Designing a nanobody against cfp10A

The target was the bacterial 9.5 kDa culture filtrate antigen cfp10A: MSVTVSIPTIMRGLTGGEKRVQAEGATLSALIENLDANHPGLAERLLKDGKLNRFVNIYVDDEDVRFAGGLAAEVPEGASVTILPAVAGGAPDLR

The starting nanobody, numbered sequentially along its chain, was: EVQLVESGGGLVQAGGSLRLSCVASGIILEKHAIAWYRQPPGNERDWVATIYKENIKYADSVKGRFTVSRDNAKNTLYLQMNSLEPEDTATYYCWDIFAEIWGQGTLVTVSS

The two are predicted to dock like this:
């Protein structure tokens, strides 16, 4: 169930500078829990009141999870998960 | 409402030291994940260091030279920069990862 998660520059302070990390979870909610266990603070940044943060976009193999079940979205084995901020706040790119 | 204000930048010769400050208002720094980033001239912002609760992380390029500390009574984060190199020349920013707020930045120039 290990997947590669791409971390935007503005969150890399939580991953010790890593732009890609490995995580586990068959659903998005389980994946976020695993991410936070290894990189404390990611759940707080990705979730608000137990729901996906409105200002964060998450894609599983290029599909926006909001159209695939939100936190219940399936994360296939070997998937690529991309986290992007919803607004480009002055950075040269969204990554 | 939420503000981060950096100060302490300036011109220093290689091998020198500077201490940067980031004063926060509208949040309690101790409860947030706060990072220092830097933007060298003509380049992208790069992560420098993060403090969250008792956990402090540093980029490899600054380990052993830079030290982060927090004064909770003053709601202020510090970056002590020692053994500065010309490659450390950049605008340094305080970034609240949770509130998504940048400071205005403070320029550090390290001359050889």
């Amino acid at each position: 169930m290990s997947v590669t998660v791409s971390i935007p520059t503005i969150m890399r302070g939580l991953t010790g500078g890593e732009k890609r990390v490995q995580a586990e979870g068959a659903t998005l909610s389980a994946l976020i829990e695993n991410l936070d266990a290894n990189h404390p603070g990611l759940a707080e940044r990705l979730l608000k009141d137990g729901k996906l943060n409105r200002f964060v976009n998450i894609y599983v193999d290029d599909e926006d999870v909001r159209f695939a079940g939100g936190l219940a979205a399936e994360v296939p084995e070997g998937a690529s998960v991309t986290i992007l901020p919803a607004v480009a706040g002055g950075a040269p790119d969204l990554r | 409402e939420v503000q981060l204000v950096e100060s302490g930048g300036g011109l220093v010769q290689a091998g020198g030291s500077l201490r940067l400050s980031c004063v926060a208002s509208g949040i309690i720094l101790e409860k947030h994940a706060i990072a220092w980033y830097r933007q060298p001239p003509g380049n992208e912002r790069d992560w420098v260091a993060t403090i969250y609760k008792e956990n402090i992380k540093y980029a490899d390029s600054v380990k052993g030279r830079f030290t982060v500390s927090r004064d909770n009574a003053k709601n202020t984060l510090y970056l002590q920069m020692n053994s500065l190199e010309p490659e450390d020349t950049a605008t340094y920013y305080c970034w609240d990862i949770f509130a998504e707020i940048w400071g205005q930045g403070t320029l550090v120039t390290v001359s050889s």

All structures and binding outcomes here were predicted by computation, and none was measured.

1. Ile97Met, Phe98Tyr and Glu100Arg, in CDR3 of the starting template, were predicted to weaken binding greatly. Ile97 had rested against the target's Gly13, Leu14 and Arg45, Phe98 against Gly41 and Glu44, and Glu100 had formed a salt bridge with Arg45. The variant could not be placed reliably. Reversing the charge beside Arg45 was one plausible cause.

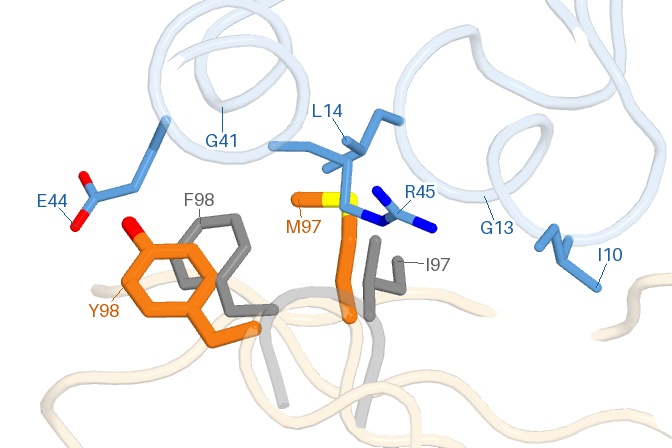
Ile97Met and Phe98Tyr overlaid on the template's pose, with old side chains gray, new ones orange and target residues, including Leu14, Glu44 and Arg45, blue. These views use one predicted model apiece and draw its polar contacts as dashes; the text goes by what most predictions agree on, which may be fewer bonds.

2. With Tyr52Ser in CDR2 and Trp95Ser and Ile97Gly in CDR3, predicted affinity fell sharply. Tyr52 had covered the target's Pro40 and Gly41, while Trp95 had touched Ile10 and hydrogen-bonded to its backbone. No dependable complex emerged, probably because so much nonpolar surface was removed.

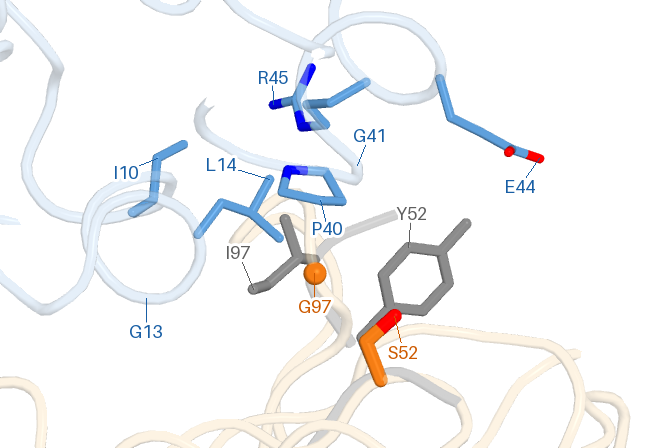
Ile97Gly and Tyr52Ser overlaid on the template's pose, near target Leu14, Pro40 and Gly41.

3. Phe98His alone ranked far lower. Exchanging the phenyl ring on the target's Gly41 and Glu44 for a smaller, polar one left the binding mode uncertain, and the template was unchanged.

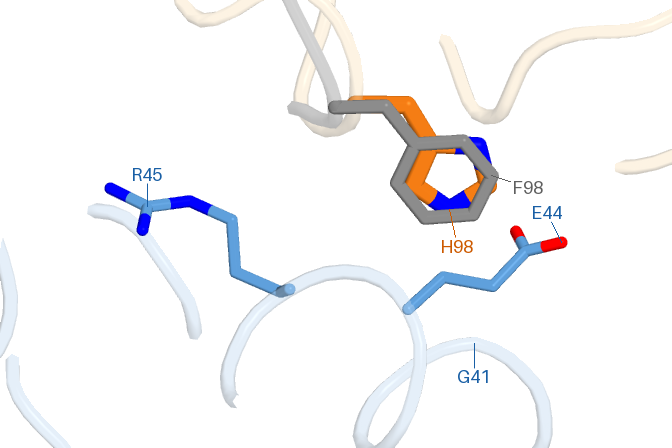
Phe98His with target Gly41, Glu44 and Arg45.

4. Lys31Asn in CDR1, with Trp95Tyr and Phe98His, was predicted to strengthen binding, and this variant became the template. Asn31, like the lysine, made no lasting contact. Tyr95 stayed against the target's Ile10 but lost the tryptophan's hydrogen bond. His98 lay along Glu44 and Arg45, hydrogen-bonded to the Gly41 backbone and bonded through its own backbone to Lys48. The binder's Glu100 also gained a hydrogen bond to target Asn53. Given step 3, histidine seemed to depend on one or both accompanying replacements.

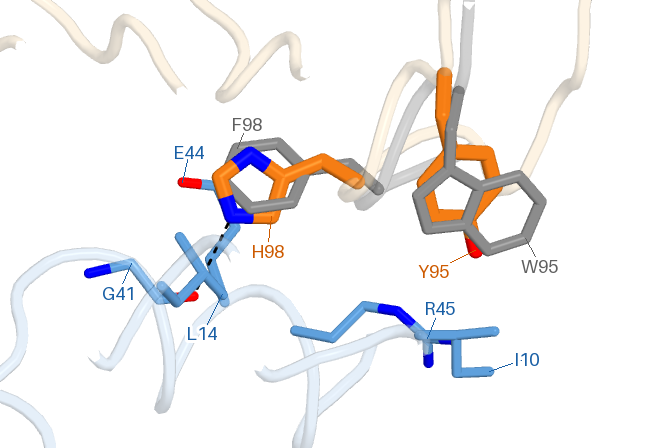
Phe98His and Trp95Tyr with target Ile10, Gly41, Glu44 and Arg45.

5. The predicted effect of Ile97Tyr was strongly negative. Isoleucine had fitted against the target's Gly13, Leu14 and Arg45, its backbone hydrogen-bonded to Arg45. Tyrosine gave no convincing complex, suggesting that this spot between helices had little room for a long aromatic side chain.

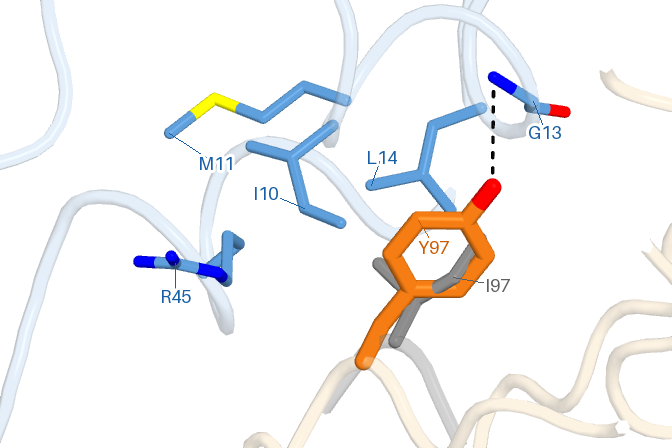
Ile97Tyr with target Gly13, Leu14 and Arg45.

6. Tyr52Phe, Tyr95Leu and His98Lys together were predicted to be very harmful. Phe52 still covered the target's Pro40 and Gly41, and Leu95 still met Ile10. Lys98, however, kept only the contact with Glu44, and the binder's Glu100 lost its bond to Asn53 while picking up contact with Ile10. The loss of hydrogen bonds around CDR3 was a likely explanation.

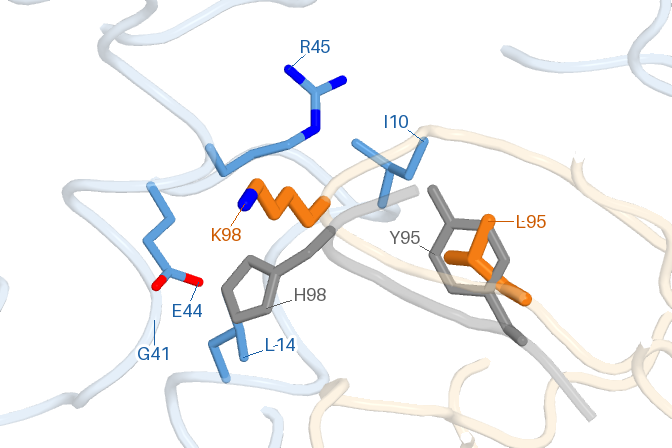
His98Lys and Tyr95Leu with target Ile10, Gly41, Glu44 and Arg45.

7. His32Asp, in CDR1, raised predicted affinity and was carried forward. Neither residue touched the target consistently, so direct contacts did not explain the gain.

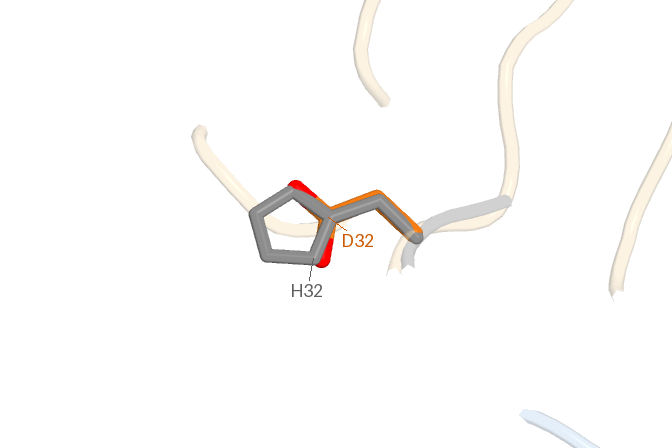
His32Asp, with no target residue close enough to draw.

8. Leu29Ile, also in CDR1, was predicted to be harmless but brought no gain, and the template kept leucine. Both of these similar side chains stayed off the interface.

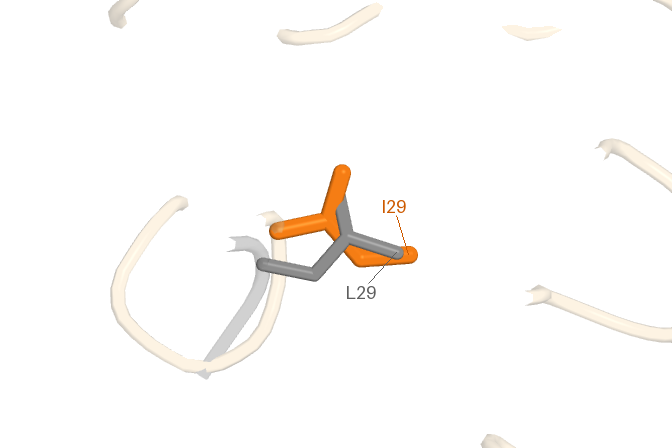
Leu29Ile, with no target residue within drawing range.

9. Tyr95Trp, His98Phe and Glu100Arg ranked lower as a set. Trp95 regained the bond to the target's Ile10 backbone but gave up one that Tyr95 now made to Arg45. Phe98 returned to Gly41 and Glu44 without the hydrogen bonds of His98. Arg100 touched Arg45 and Phe55, but it put a positive charge beside Arg45 in place of the salt bridge and lost the bond to Asn53. Any of these polar losses could have contributed.

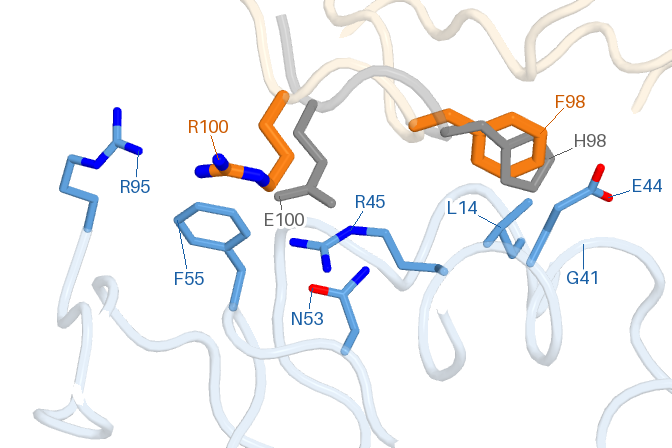
His98Phe and Glu100Arg with target Gly41, Glu44, Arg45, Asn53 and Phe55.

10. Ala33Gly in CDR1, Thr50His in CDR2 and Tyr95Arg were predicted to weaken binding severely. Ala33 had only grazed the target's Leu14, whereas Thr50 had sat against Gly13, hydrogen-bonded to its backbone. The complex became poorly defined. Histidine may have crowded Gly13, and Arg95 may have been repelled by the target's Arg45.

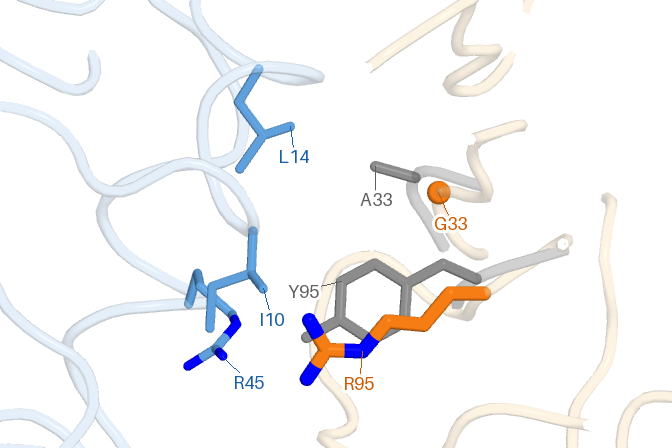
Tyr95Arg and Ala33Gly overlaid on the template's pose, near target Ile10, Leu14 and Arg45.

11. Predicted affinity dropped steeply with Thr50Lys, Tyr95Thr and Ile97Gly. All the original side chains had lain against the target helix bearing Ile10, Gly13 and Leu14, and no trustworthy arrangement was found without them. A long charged residue and smaller ones elsewhere presumably matched that surface poorly.

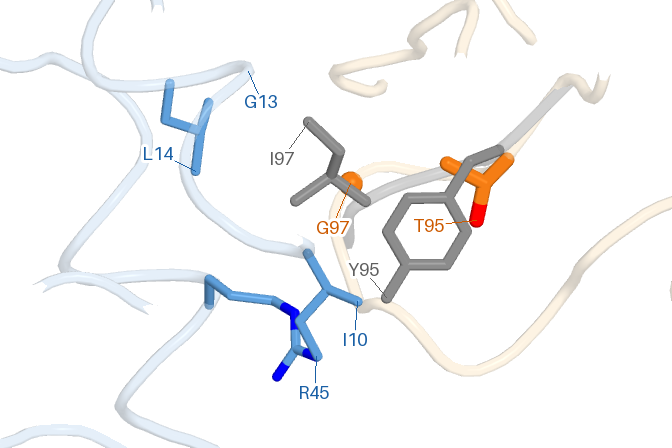
Ile97Gly and Tyr95Thr overlaid on the template's pose, near target Ile10, Gly13, Leu14 and Arg45.

12. The combination of Thr50Asp, Tyr95Asn and His98Glu ranked much lower. The nanobody was modelled in a different position: Asp50 merely brushed the target's Val87, Asn95 had no steady partner, and Glu98 lay against Pro8 and Leu84, bonded to the Thr9 backbone. These new contacts apparently did not compensate for those lost.

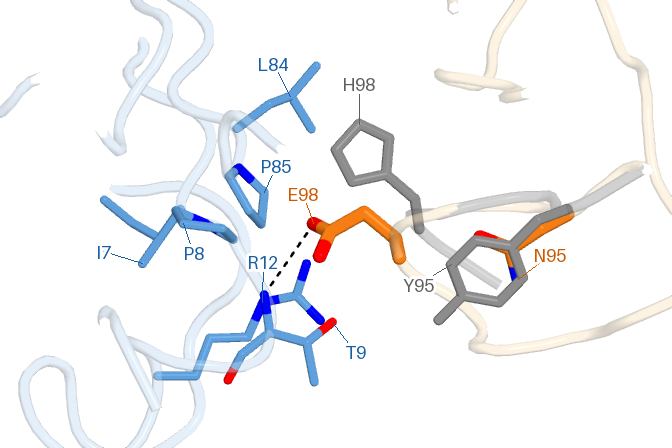
His98Glu and Tyr95Asn, with the template overlaid on the variant's pose, near target Pro8, Thr9 and Leu84.

13. Ile34Met, in CDR1, left predicted affinity about the same and was not retained. Neither hydrophobic side chain engaged the target.

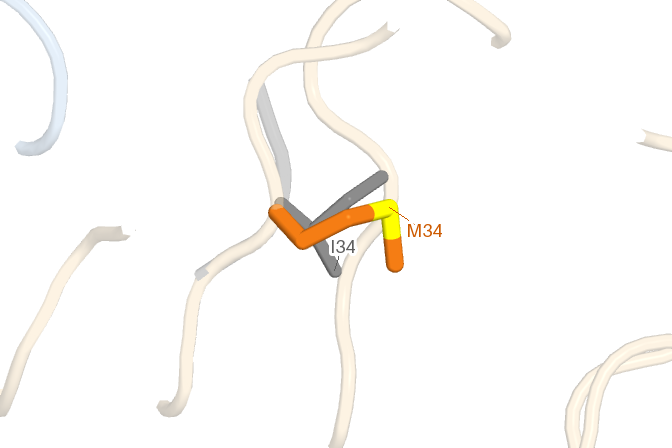
Ile34Met, with no target residue near enough to show.

14. For Tyr52Ile, Ile97Ser and His98Trp, the predicted effect was heavily negative. No binding mode could be assigned with confidence. The set took away the ring on the target's Pro40, the nonpolar contact with Leu14 and the imidazole beside Gly41, and their separate costs could not be told apart.

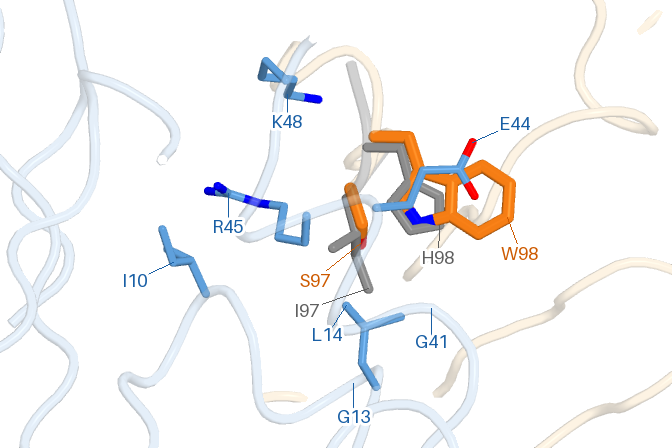
His98Trp and Ile97Ser with target Leu14, Gly41, Glu44 and Arg45.

15. Tyr52Phe, Asn55Thr and Ile56Thr, all in CDR2, were predicted to be helpful and entered the template. Phe52 covered the target's Pro40 and Gly41 just as tyrosine had, so the hydroxyl appeared dispensable. Binder positions 55 and 56 made no stable contact before or after, leaving the source of the gain unclear.

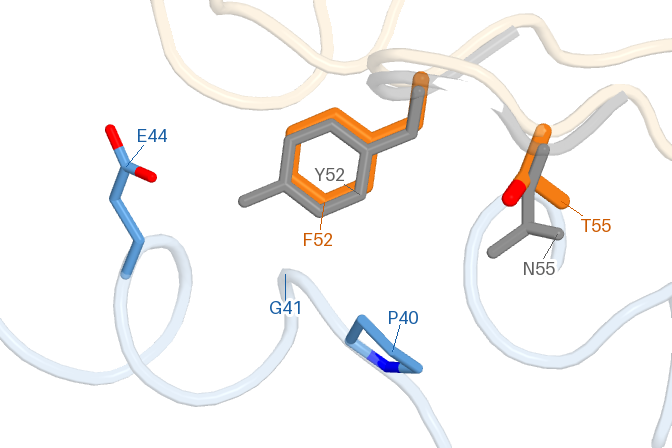
Tyr52Phe and Asn55Thr with target Pro40, Gly41 and Glu44.

16. Phe52Leu by itself lowered predicted affinity a great deal. Leucine still reached the target's Pro40 but no longer Gly41. A flat ring probably suited this loop because it could span both the proline and the exposed glycine backbone.

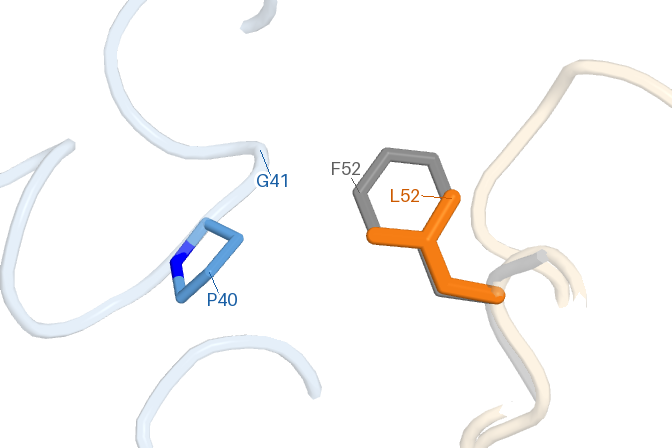
Phe52Leu with target Pro40 and Gly41.

17. Restoring starting residues through Thr55Asn, Tyr95Trp and His98Phe was predicted to weaken binding markedly. Position 55 remained out of contact. As in step 9, Trp95 bonded to the target's Ile10 instead of Arg45, and Phe98 lacked the bonds to Gly41 and Lys48. Glu100 was kept this time, which pointed toward the Tyr95 and His98 pair, although the contacts did not explain why this drop was larger.

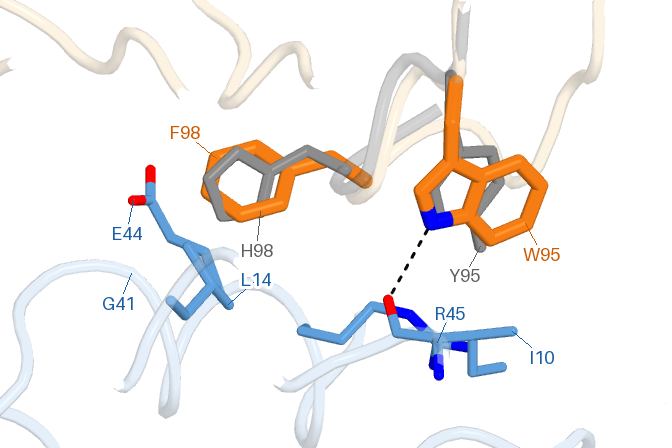
His98Phe and Tyr95Trp with target Ile10, Gly41, Glu44 and Arg45.

18. Thr56Ile, Ile97Thr and His98Lys ranked far below the template. Position 56 still made no steady contact. Thr97 held on to the target's Leu14 and Arg45 but lost Gly13, while Lys98 kept only its backbone bond to Lys48. The smaller threonine and flexible lysine probably filled the site less well.

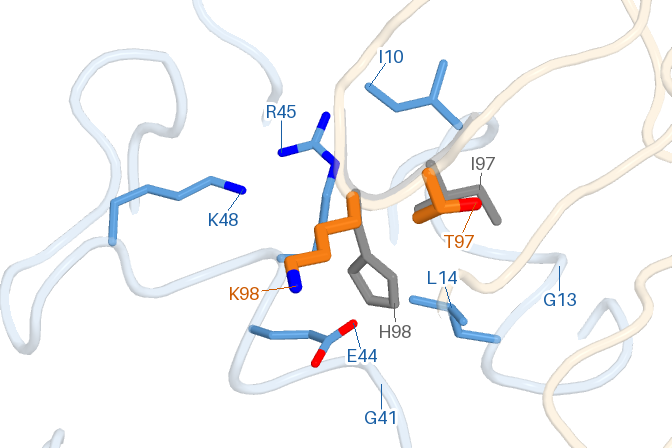
Ile97Thr and His98Lys with target Gly13, Leu14, Gly41, Arg45 and Lys48.

The best design came from step 15 and carried Lys31Asn, His32Asp, Tyr52Phe, Asn55Thr, Ile56Thr, Trp95Tyr and Phe98His. It ranked far above the starting nanobody, and its interface was predicted with confidence.

Its sequence was: EVQLVESGGGLVQAGGSLRLSCVASGIILENDAIAWYRQPPGNERDWVATIFKETTKYADSVKGRFTVSRDNAKNTLYLQMNSLEPEDTATYYCYDIHAEIWGQGTLVTVSS

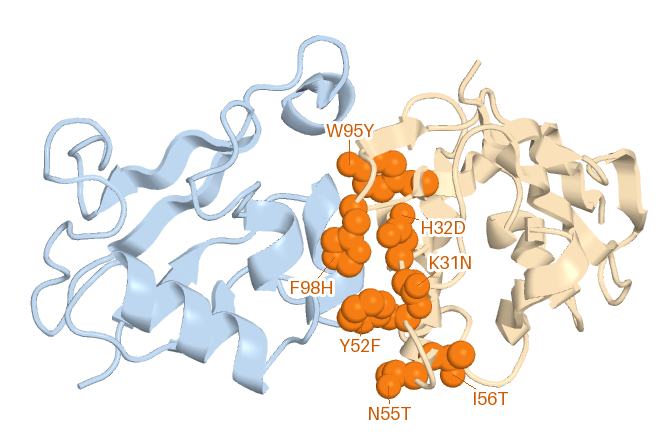
The whole final complex, with the target pale blue, the binder pale orange and side chains that differ from the start as orange spheres.

The predictions favored a binder that fitted closely against the target's helix from Thr9 to Leu14. Framework Tyr37, with Thr50 and Lys57 of CDR2, hydrogen-bonded to its backbone, and framework Trp47 covered Gly13, Gly16 and Gly17. Of these, only Thr50 was varied, and never alone. Binder position 97 was best served by isoleucine's branched, nonpolar side chain against Gly13, Leu14 and Arg45, and position 52 by an aromatic ring over Pro40 and Gly41.

Around the target's Arg45, the predictions favored polar partners in CDR3: Tyr95 lying on Ile10 and bonding to Arg45, His98 bonding to Gly41 in the company of that tyrosine, and acidic Glu100 pairing with Arg45 and Asn53. Aspartate was preferred at binder position 32 for no evident reason, since it ended up near the like-charged target Glu44. The predictions argued against tyrosine at 97 and leucine at 52 and, less directly because they came only in combinations, against small residues at 95 or 97 and positive charges at 50, 95, 98 or 100.